The starting design is a 73-residue minibinder that lays two helices against a largely helical surface of its target, an ESAT-6-like protein from Mycobacteriaceae.

Target sequence: MAGHLEVDTDAAFNTSRAVSTDAEELREGLVELSHEWANVSRGWSGAAASAYTPLFQEWEEGASKLVESLAESAHLLAEAASRYQEQDSGSAESVATTARAMGL

Starting design: LKEFLKKMYKQMKIIFRLLRKLPNNPKLREDVRKIIKIALKMKDEFYELFPDADDDDDAEEEFLAMAAEFLSN

Predicted starting complex, target first:
Amino acid sequence: MAGHLEVDTDAAFNTSRAVSTDAEELREGLVELSHEWANVSRGWSGAAASAYTPLFQEWEEGASKLVESLAESAHLLAEAASRYQEQDSGSAESVATTARAMGL
Amino acid sequence: LKEFLKKMYKQMKIIFRLLRKLPNNPKLREDVRKIIKIALKMKDEFYELFPDADDDDDAEEEFLAMAAEFLSN
């Protein structure tokens, strides 16, 4: 087993990658769903169609925003892991700063 | 229309899988609640239009179970 630091950052990067992959799968699925809606709705008219179309449009808009939020969440997770690594490097810089203050 | 809804339910399953992988985010959870409620409304409107439609649908059952669990939290 690697050190505690290595395990935490590896897990965060792996999760970010997995979420990004799933978000892309979702984005592609939404494109396919939009095409299917176009096919289903093409000759569909009347009160039922008028009521149903806005529901799908609202759902699709919300799902699209969700995809972007998920992609951003994955990116922020990767950035947090990077900041954790930088914090670790900052600790090394603190040691170097202390050594410099001692006249080394 | 029914086949379209099955495909939508599959996308909702992907969303639930994603949320289990991420840290809790209240804004993200609220966005998901909104689209769950819309999907449920689309389901209800479908059965209003086709009350005799076959309800033997694994995708719908899975979506409903996951939605109920999500909304109860």
């Amino acid at each position: 087993m690697a050190g505690h630091l290595e395990v935490d950052t590896d897990a965060a990067f792996n999760t970010s990658r997995a979420v990004s992959t799933d978000a892309e799968e979702l984005r592609e699925g939404l494109v396919e769903l939009s095409h299917e809606w176009a096919n289903v709705s093409r000759g569909w008219s009347g009160a039922a169609a008028s009521a149903y179309t806005p529901l799908f449009q609202e759902w699709e808009e919300g799902a699209s925003k969700l995809v972007e939020s998920l992609a951003e969440s994955a990116h922020l997770l990767a950035e947090a892991a990077s900041r954790y690594q930088e914090q670790d490097s900052g600790s090394a810089e603190s040691v170097a700063t202390t050594a410099r203050a001692m006249g080394l | 229309l029914k086949e379209f809804l099955k495909k939508m339910y599959k996308q909702m399953k992907i969303i639930f899988r994603l949320l289990r992988k991420l840290p809790n985010n209240p804004k993200l959870r609220e966005d998901v609640r909104k689209i769950i409620k819309i999907a449920l409304k689309m389901k209800d409107e479908f059965y209003e239009l086709f009350p005799d439609a076959d309800d033997d649908d694994d995708a719908e059952e899975e979506f409903l179970a996951m939605a109920a669990e999500f909304l109860s939290n």

The binder's first helix sets Phe4, Met8, Ile15 and Leu18 along a hydrophobic strip that includes target Leu26, Leu33, Trp59 and Leu70, while its basic residues pair with target Asp22, Glu25 and Glu36. The second helix covers target Tyr52, Leu55 and Leu66. All structures and shifts in binding here come from computation, not experiment. Each round mutates the incumbent, the best binder so far.

## Round 1

Q: Binder Ile14 rests against target Glu25 and Leu26, and Arg17 forms salt bridges with target Asp22 and Glu25. What happens with methionine in place of Ile14 and glutamate in place of Arg17?

A: The variant comes out level in the prediction, so the incumbent stays. Met14 keeps the same neighbours, while Glu17 makes no lasting contact. The arginine's salt bridges may be dispensable, unless methionine offsets their loss.

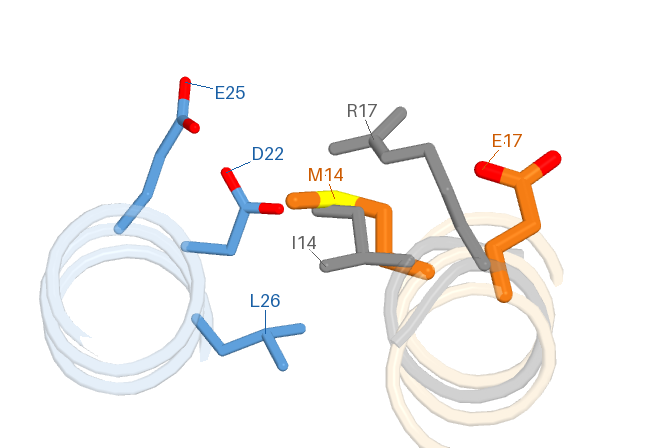
Methionine in place of Ile14 and glutamate in place of Arg17, with old side chains gray, new ones orange, and target Asp22, Glu25 and Leu26 blue. Here and below, any dashes link polar atoms that lie close in one sampled model; the text follows the consensus of the predictions, so the two can differ.

## Round 2

Q: In the first helix, Leu18 contacts target Val19, Asp22 and Leu70. How does threonine in its place fare?

A: Threonine comes out ahead in the prediction and joins the incumbent. It keeps those contacts and adds a hydrogen bond to target Asp22. A compact side chain with both a methyl and a hydroxyl probably suits this partly greasy, partly charged spot.

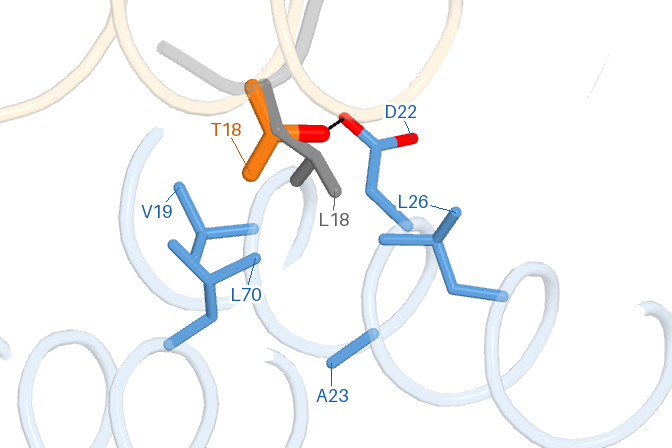
Threonine in place of Leu18, beside target Val19, Asp22 and Leu70.

## Round 3

Q: Phe46, in the second helix, only grazes target Tyr52. What does tyrosine in its place do?

A: The prediction is about even, and phenylalanine stays. The new ring is just as marginal to the interface, so its hydroxyl seems to have little to offer.

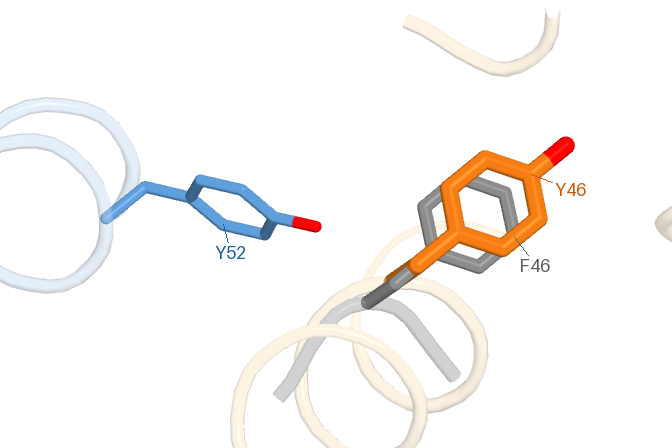
Tyrosine in place of Phe46, near target Tyr52.

## Round 4

Q: Gln11, in the first helix, lies against target Gly29, and Leu28, in the second, skims target Leu66, Ser69 and Ser73. What follows from isoleucine in place of Gln11 and lysine in place of Leu28?

A: Together they come out ahead in the prediction, and both are kept. Ile11 nestles against target Gly29, Leu30, Leu33 and Trp59, plausibly filling the hollow by the glycine. Lys28 runs along target Leu66, Ser69 and Leu70 and hydrogen-bonds to Ser69 and Ser73. Either mutation, or both, could account for the gain.

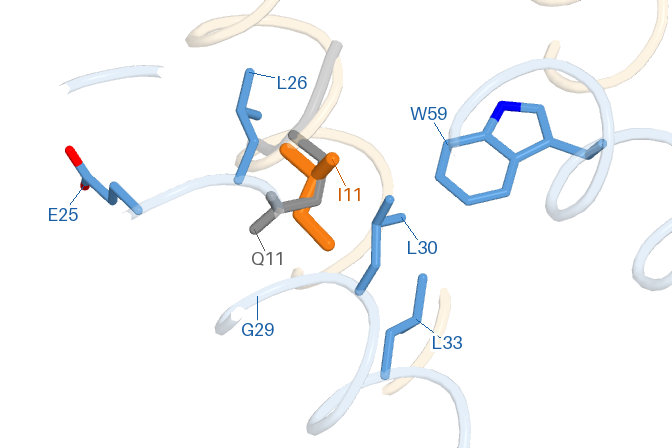
Isoleucine in place of Gln11, among target Gly29, Leu30, Leu33 and Trp59.

## Round 5

Q: The backbone of binder Phe46 now hydrogen-bonds to target Tyr52. How does tyrosine in place of Phe46 do in this setting?

A: It comes out level in the prediction and is not adopted. Tyr46 makes only glancing contact with target Tyr52, again suggesting little use for the hydroxyl.

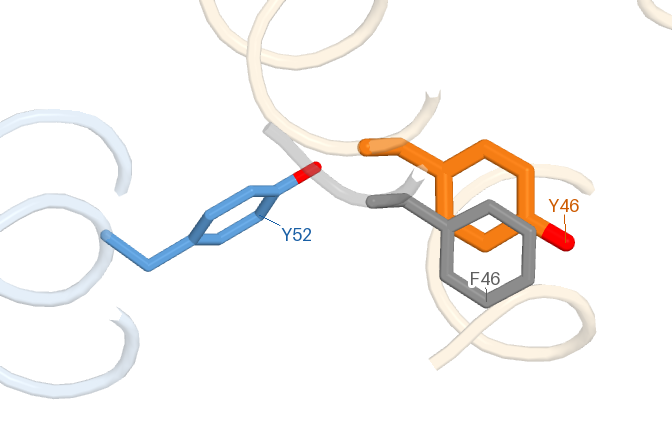
Tyrosine in place of Phe46, shown with target Tyr52.

## Round 6

Q: Late in the first helix, Leu19 brushes target Leu70, while Lys21 contacts target Val19 and forms a salt bridge with Asp22. What about phenylalanine in place of Leu19 and asparagine in place of Lys21?

A: In the prediction this pair comes out behind, and it is dropped. Phe19 reaches target Leu66 and Leu70, but binder Lys28 loses touch with that same Leu70, and Asn21 merely grazes target Thr15. The lost salt bridge or crowding by the ring could be responsible.

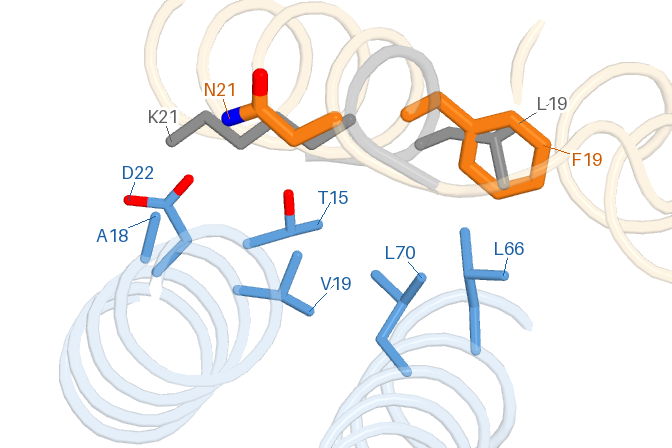
Phenylalanine in place of Leu19 and asparagine in place of Lys21, with target Thr15, Val19, Asp22, Leu66 and Leu70.

## Round 7

Q: Binder Ile14 sits against target Glu25 and Leu26. What is the effect of lysine in its place?

A: The two designs come out about even in the prediction, so isoleucine remains. Lys14 keeps those neighbours, reaches target Asp22 and forms a salt bridge with Glu25, while binder Ile11 loses contact with target Trp59. The charge pair may only just repay the cost of shedding water.

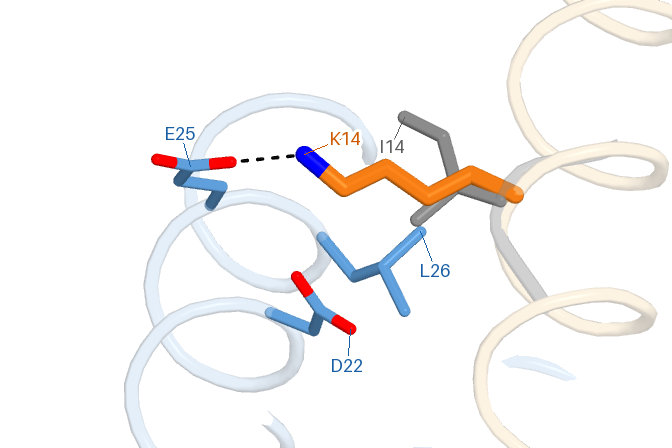
Lysine in place of Ile14, beside target Asp22, Glu25 and Leu26.

## Round 8

Q: Leu5, early in the first helix, hardly reaches target Tyr52. How does isoleucine in its place compare?

A: Neither comes out ahead in the prediction, and the incumbent holds. Isoleucine's contact is equally faint, which probably makes its different branching unimportant.

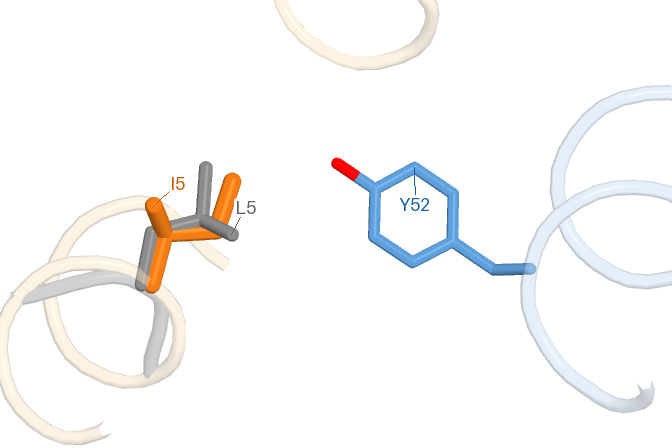
Isoleucine in place of Leu5, near target Tyr52.

## Round 9

Q: Binder Met8 contacts target Leu33 and Trp59, while Lys28 lies along target Leu66 and Leu70 and hydrogen-bonds to Ser69 and Ser73. What happens with tyrosine in place of Met8 and glutamine in place of Lys28?

A: The variant comes out behind in the prediction and is discarded. Tyr8 keeps methionine's neighbours and adds a hydrogen bond to target Trp59. Gln28 still bonds to the serines but leaves target Leu70, and binder Leu1 loses target Tyr52. Lost packing may outweigh the added hydrogen bonding, though neither mutation can be singled out.

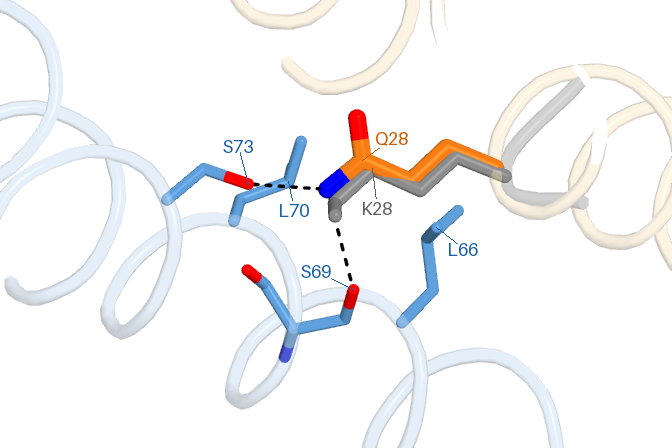
Glutamine in place of Lys28, with target Leu66, Ser69, Leu70 and Ser73.

## Round 10

Q: At the binder's amino terminus, Leu1 leans on target Trp44 and Tyr52. What does methionine in its place do?

A: Methionine comes out ahead in the prediction, giving a new incumbent. It keeps those contacts and also reaches target Trp37 and Val40. Its longer, flexible chain probably fits further into this aromatic cluster.

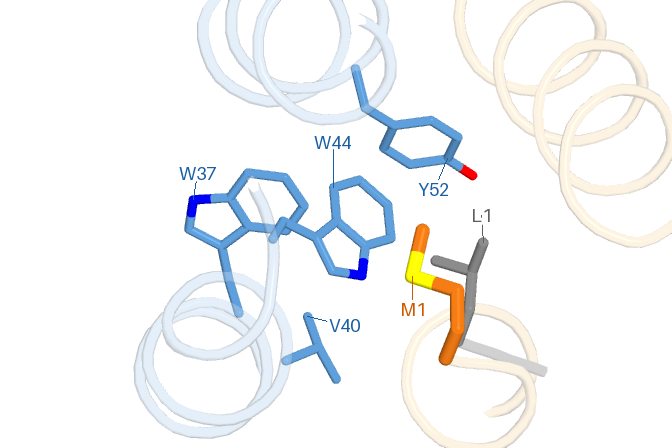
Methionine in place of Leu1, among target Trp37, Val40, Trp44 and Tyr52.

## Round 11

Q: Asp31, in the second helix, just brushes target Leu66. How does serine in its place fare?

A: The prediction is essentially unchanged, and aspartate stays. Serine is similarly peripheral, suggesting that the charge here matters little.

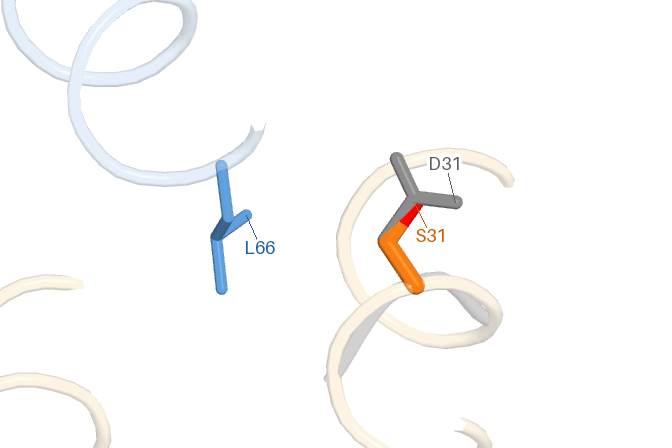
Serine in place of Asp31, near target Leu66.

## Round 12

Q: Binder Met8 meets target Leu33 and Trp59, and Ile35, in the second helix, covers target Gly62 and Ala63. What comes of tyrosine in place of each?

A: This design comes out far behind in the prediction, so the incumbent stands. Tyr35 adds contact with target Leu66 and a hydrogen bond to Trp59, but Tyr8 loses target Leu33. Binder Met1 also leaves target Trp44 and Tyr52, and binder Lys7 loses its salt bridge to target Glu36. The two bulky rings may together shift how the helices sit.

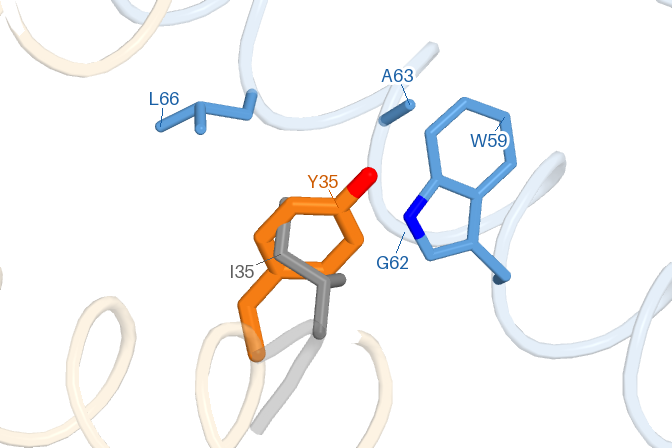
Tyrosine in place of Ile35, against target Trp59, Gly62, Ala63 and Leu66.

## Round 13

Q: Binder Thr18 touches target Val19 and Leu70 and hydrogen-bonds to Asp22, while Lys41, in the second helix, rests on target Leu55. What about tyrosine in place of Thr18 and leucine in place of Lys41?

A: In the prediction they come out far behind, and neither is kept. Tyr18 retains threonine's contacts, hydrogen bond included, but binder Lys21 and Leu22 part from target Val19, and the Lys21 salt bridge breaks. Leu41 scarcely reaches target Leu55. Tyrosine's bulk may push its neighbours away, although the leucine could also contribute.

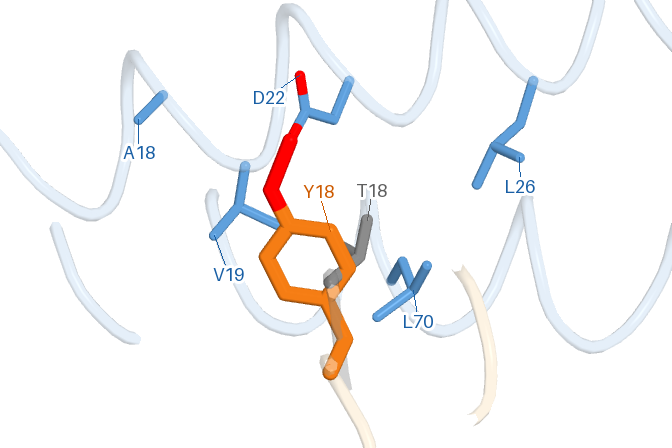
Tyrosine in place of Thr18, beside target Val19, Asp22 and Leu70.

## Round 14

Q: Binder Ile35 lies over target Gly62 and Ala63. How does valine in its place compare?

A: Valine comes out level in the prediction, leaving the incumbent unchanged. It touches the same residues plus target Trp59 and Leu66, while binder Ile38 loses target Leu55. This flat patch appears to accept either modest, branched side chain.

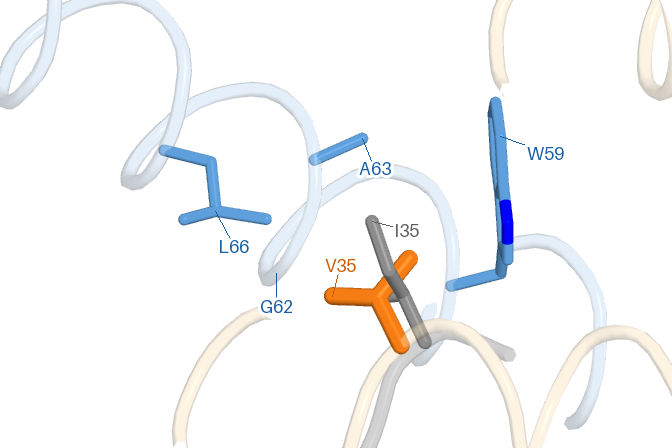
Valine in place of Ile35, against target Trp59, Gly62, Ala63 and Leu66.

## Round 15

Q: Ile15, in the first helix, contacts target Leu26 and Leu66, and Ile38, in the second, contacts target Leu55, Glu58 and Trp59. What follows from arginine in place of Ile15 and alanine in place of Ile38?

A: The pair comes out far behind in the prediction and is dropped. No reliable bound arrangement emerges, so contacts cannot explain the result. Burying a charge between leucines and removing hydrophobic bulk are both plausible causes.

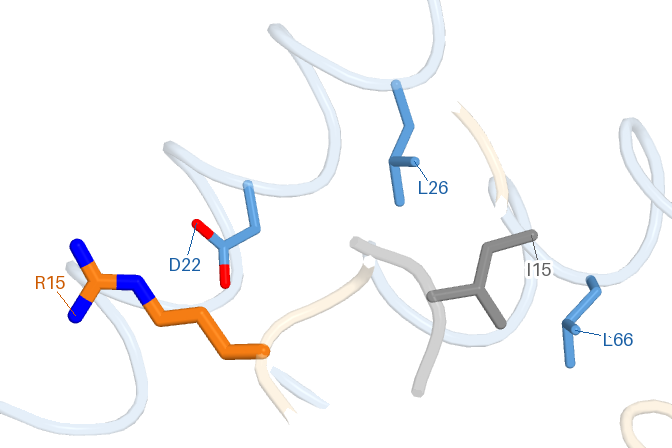
Arginine in place of Ile15, laid onto the earlier design's pose beside target Asp22, Leu26 and Leu66.

## Round 16

Q: In the first helix, Phe4 sits among target Leu33, Glu36, Trp37 and Phe56, and Met12 touches target Trp59. What happens with leucine in place of Phe4 and phenylalanine in place of Met12?

A: The combination comes out ahead in the prediction and becomes the incumbent. Both positions keep their partners. Elsewhere, binder Glu3, Lys7 and Lys21 gain contact with target Glu36, Leu33 and Ala18 respectively, while Lys7 loses its salt bridge and binder Met8 leaves target Leu33. These exchanges give no clear explanation, though either new side chain may fit more snugly.

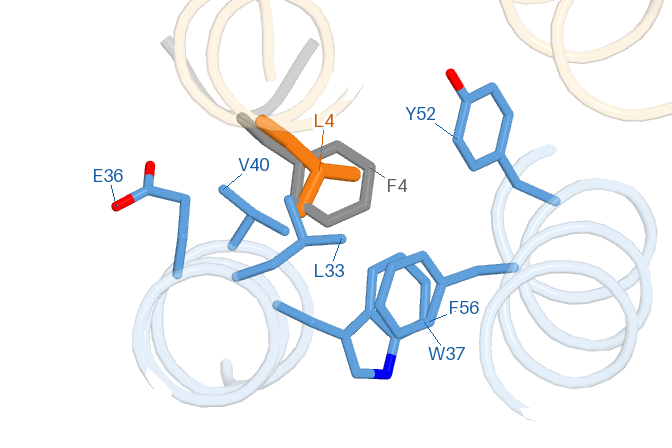
Leucine in place of Phe4, among target Leu33, Glu36, Trp37 and Phe56.

## Round 17

Q: Binder Phe46 lightly brushes target Tyr52. What does histidine in its place do?

A: It comes out level in the prediction and is not carried forward. Histidine's contact is just as slight, so the choice of ring here seems to matter little.

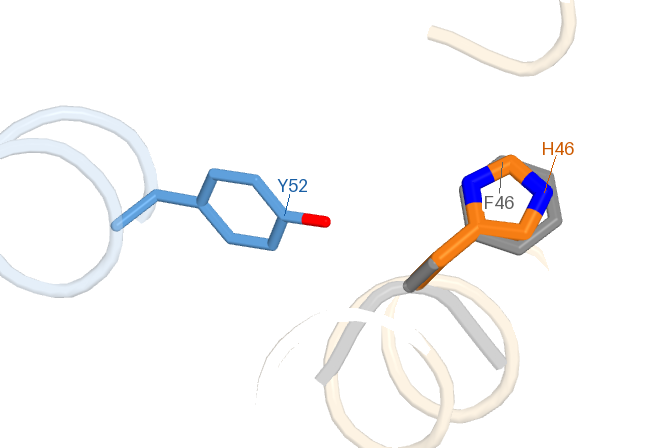
Histidine in place of Phe46, near target Tyr52.

## What the target wants

The best design overall is the incumbent from round 16: MKELLKKMYKIFKIIFRTLRKLPNNPKKREDVRKIIKIALKMKDEFYELFPDADDDDDAEEEFLAMAAEFLSN

It carries the mutations to Met1, Leu4, Ile11, Phe12, Thr18 and Lys28. It comes out far ahead of the start in the prediction, with a confidently modelled interface.

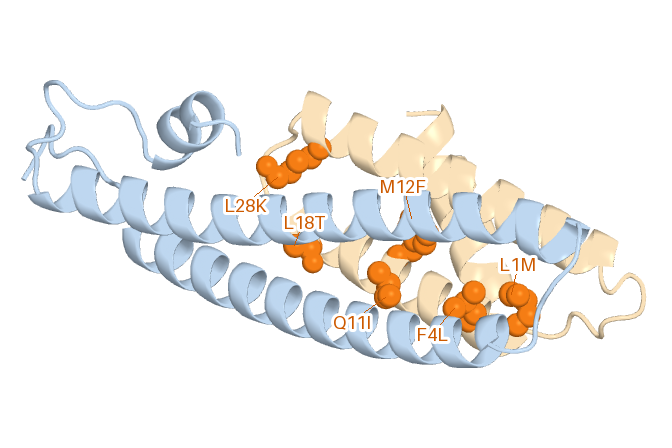
The final complex, with the target pale blue, the binder pale orange and side chains that differ from the start as orange spheres.

The predictions favor a hydrophobic binder face of well-matched sizes. Flexible methionine suits position 1, by target Trp44 and Tyr52. Binder Leu4, Met8, Ile11 and Phe12 cover the area around target Leu33 and Trp59, and binder Ile15, Ile38 and Met42 extend that face, though none of these is tested alone. Position 35 accepts isoleucine or valine over target Gly62 and Ala63.

At the polar end, the predictions favor a small hydrogen-bonding residue at position 18, facing target Asp22. The preferred design also has Lys21 paired with that aspartate and Lys28 reaching target Ser69 and Ser73. The mutations tried at binder positions 5, 14, 17, 31 and 46 make little predicted difference.

What to avoid is inferred from paired mutations. The predictions disfavor designs with bulky tyrosine at 8, 18 or 35, with a ring at 19 alongside the loss of Lys21, or with a charge at 15 alongside a trimmed side chain at 38. They favor keeping the hydrophobic face seated over adding hydrogen bonds at its expense.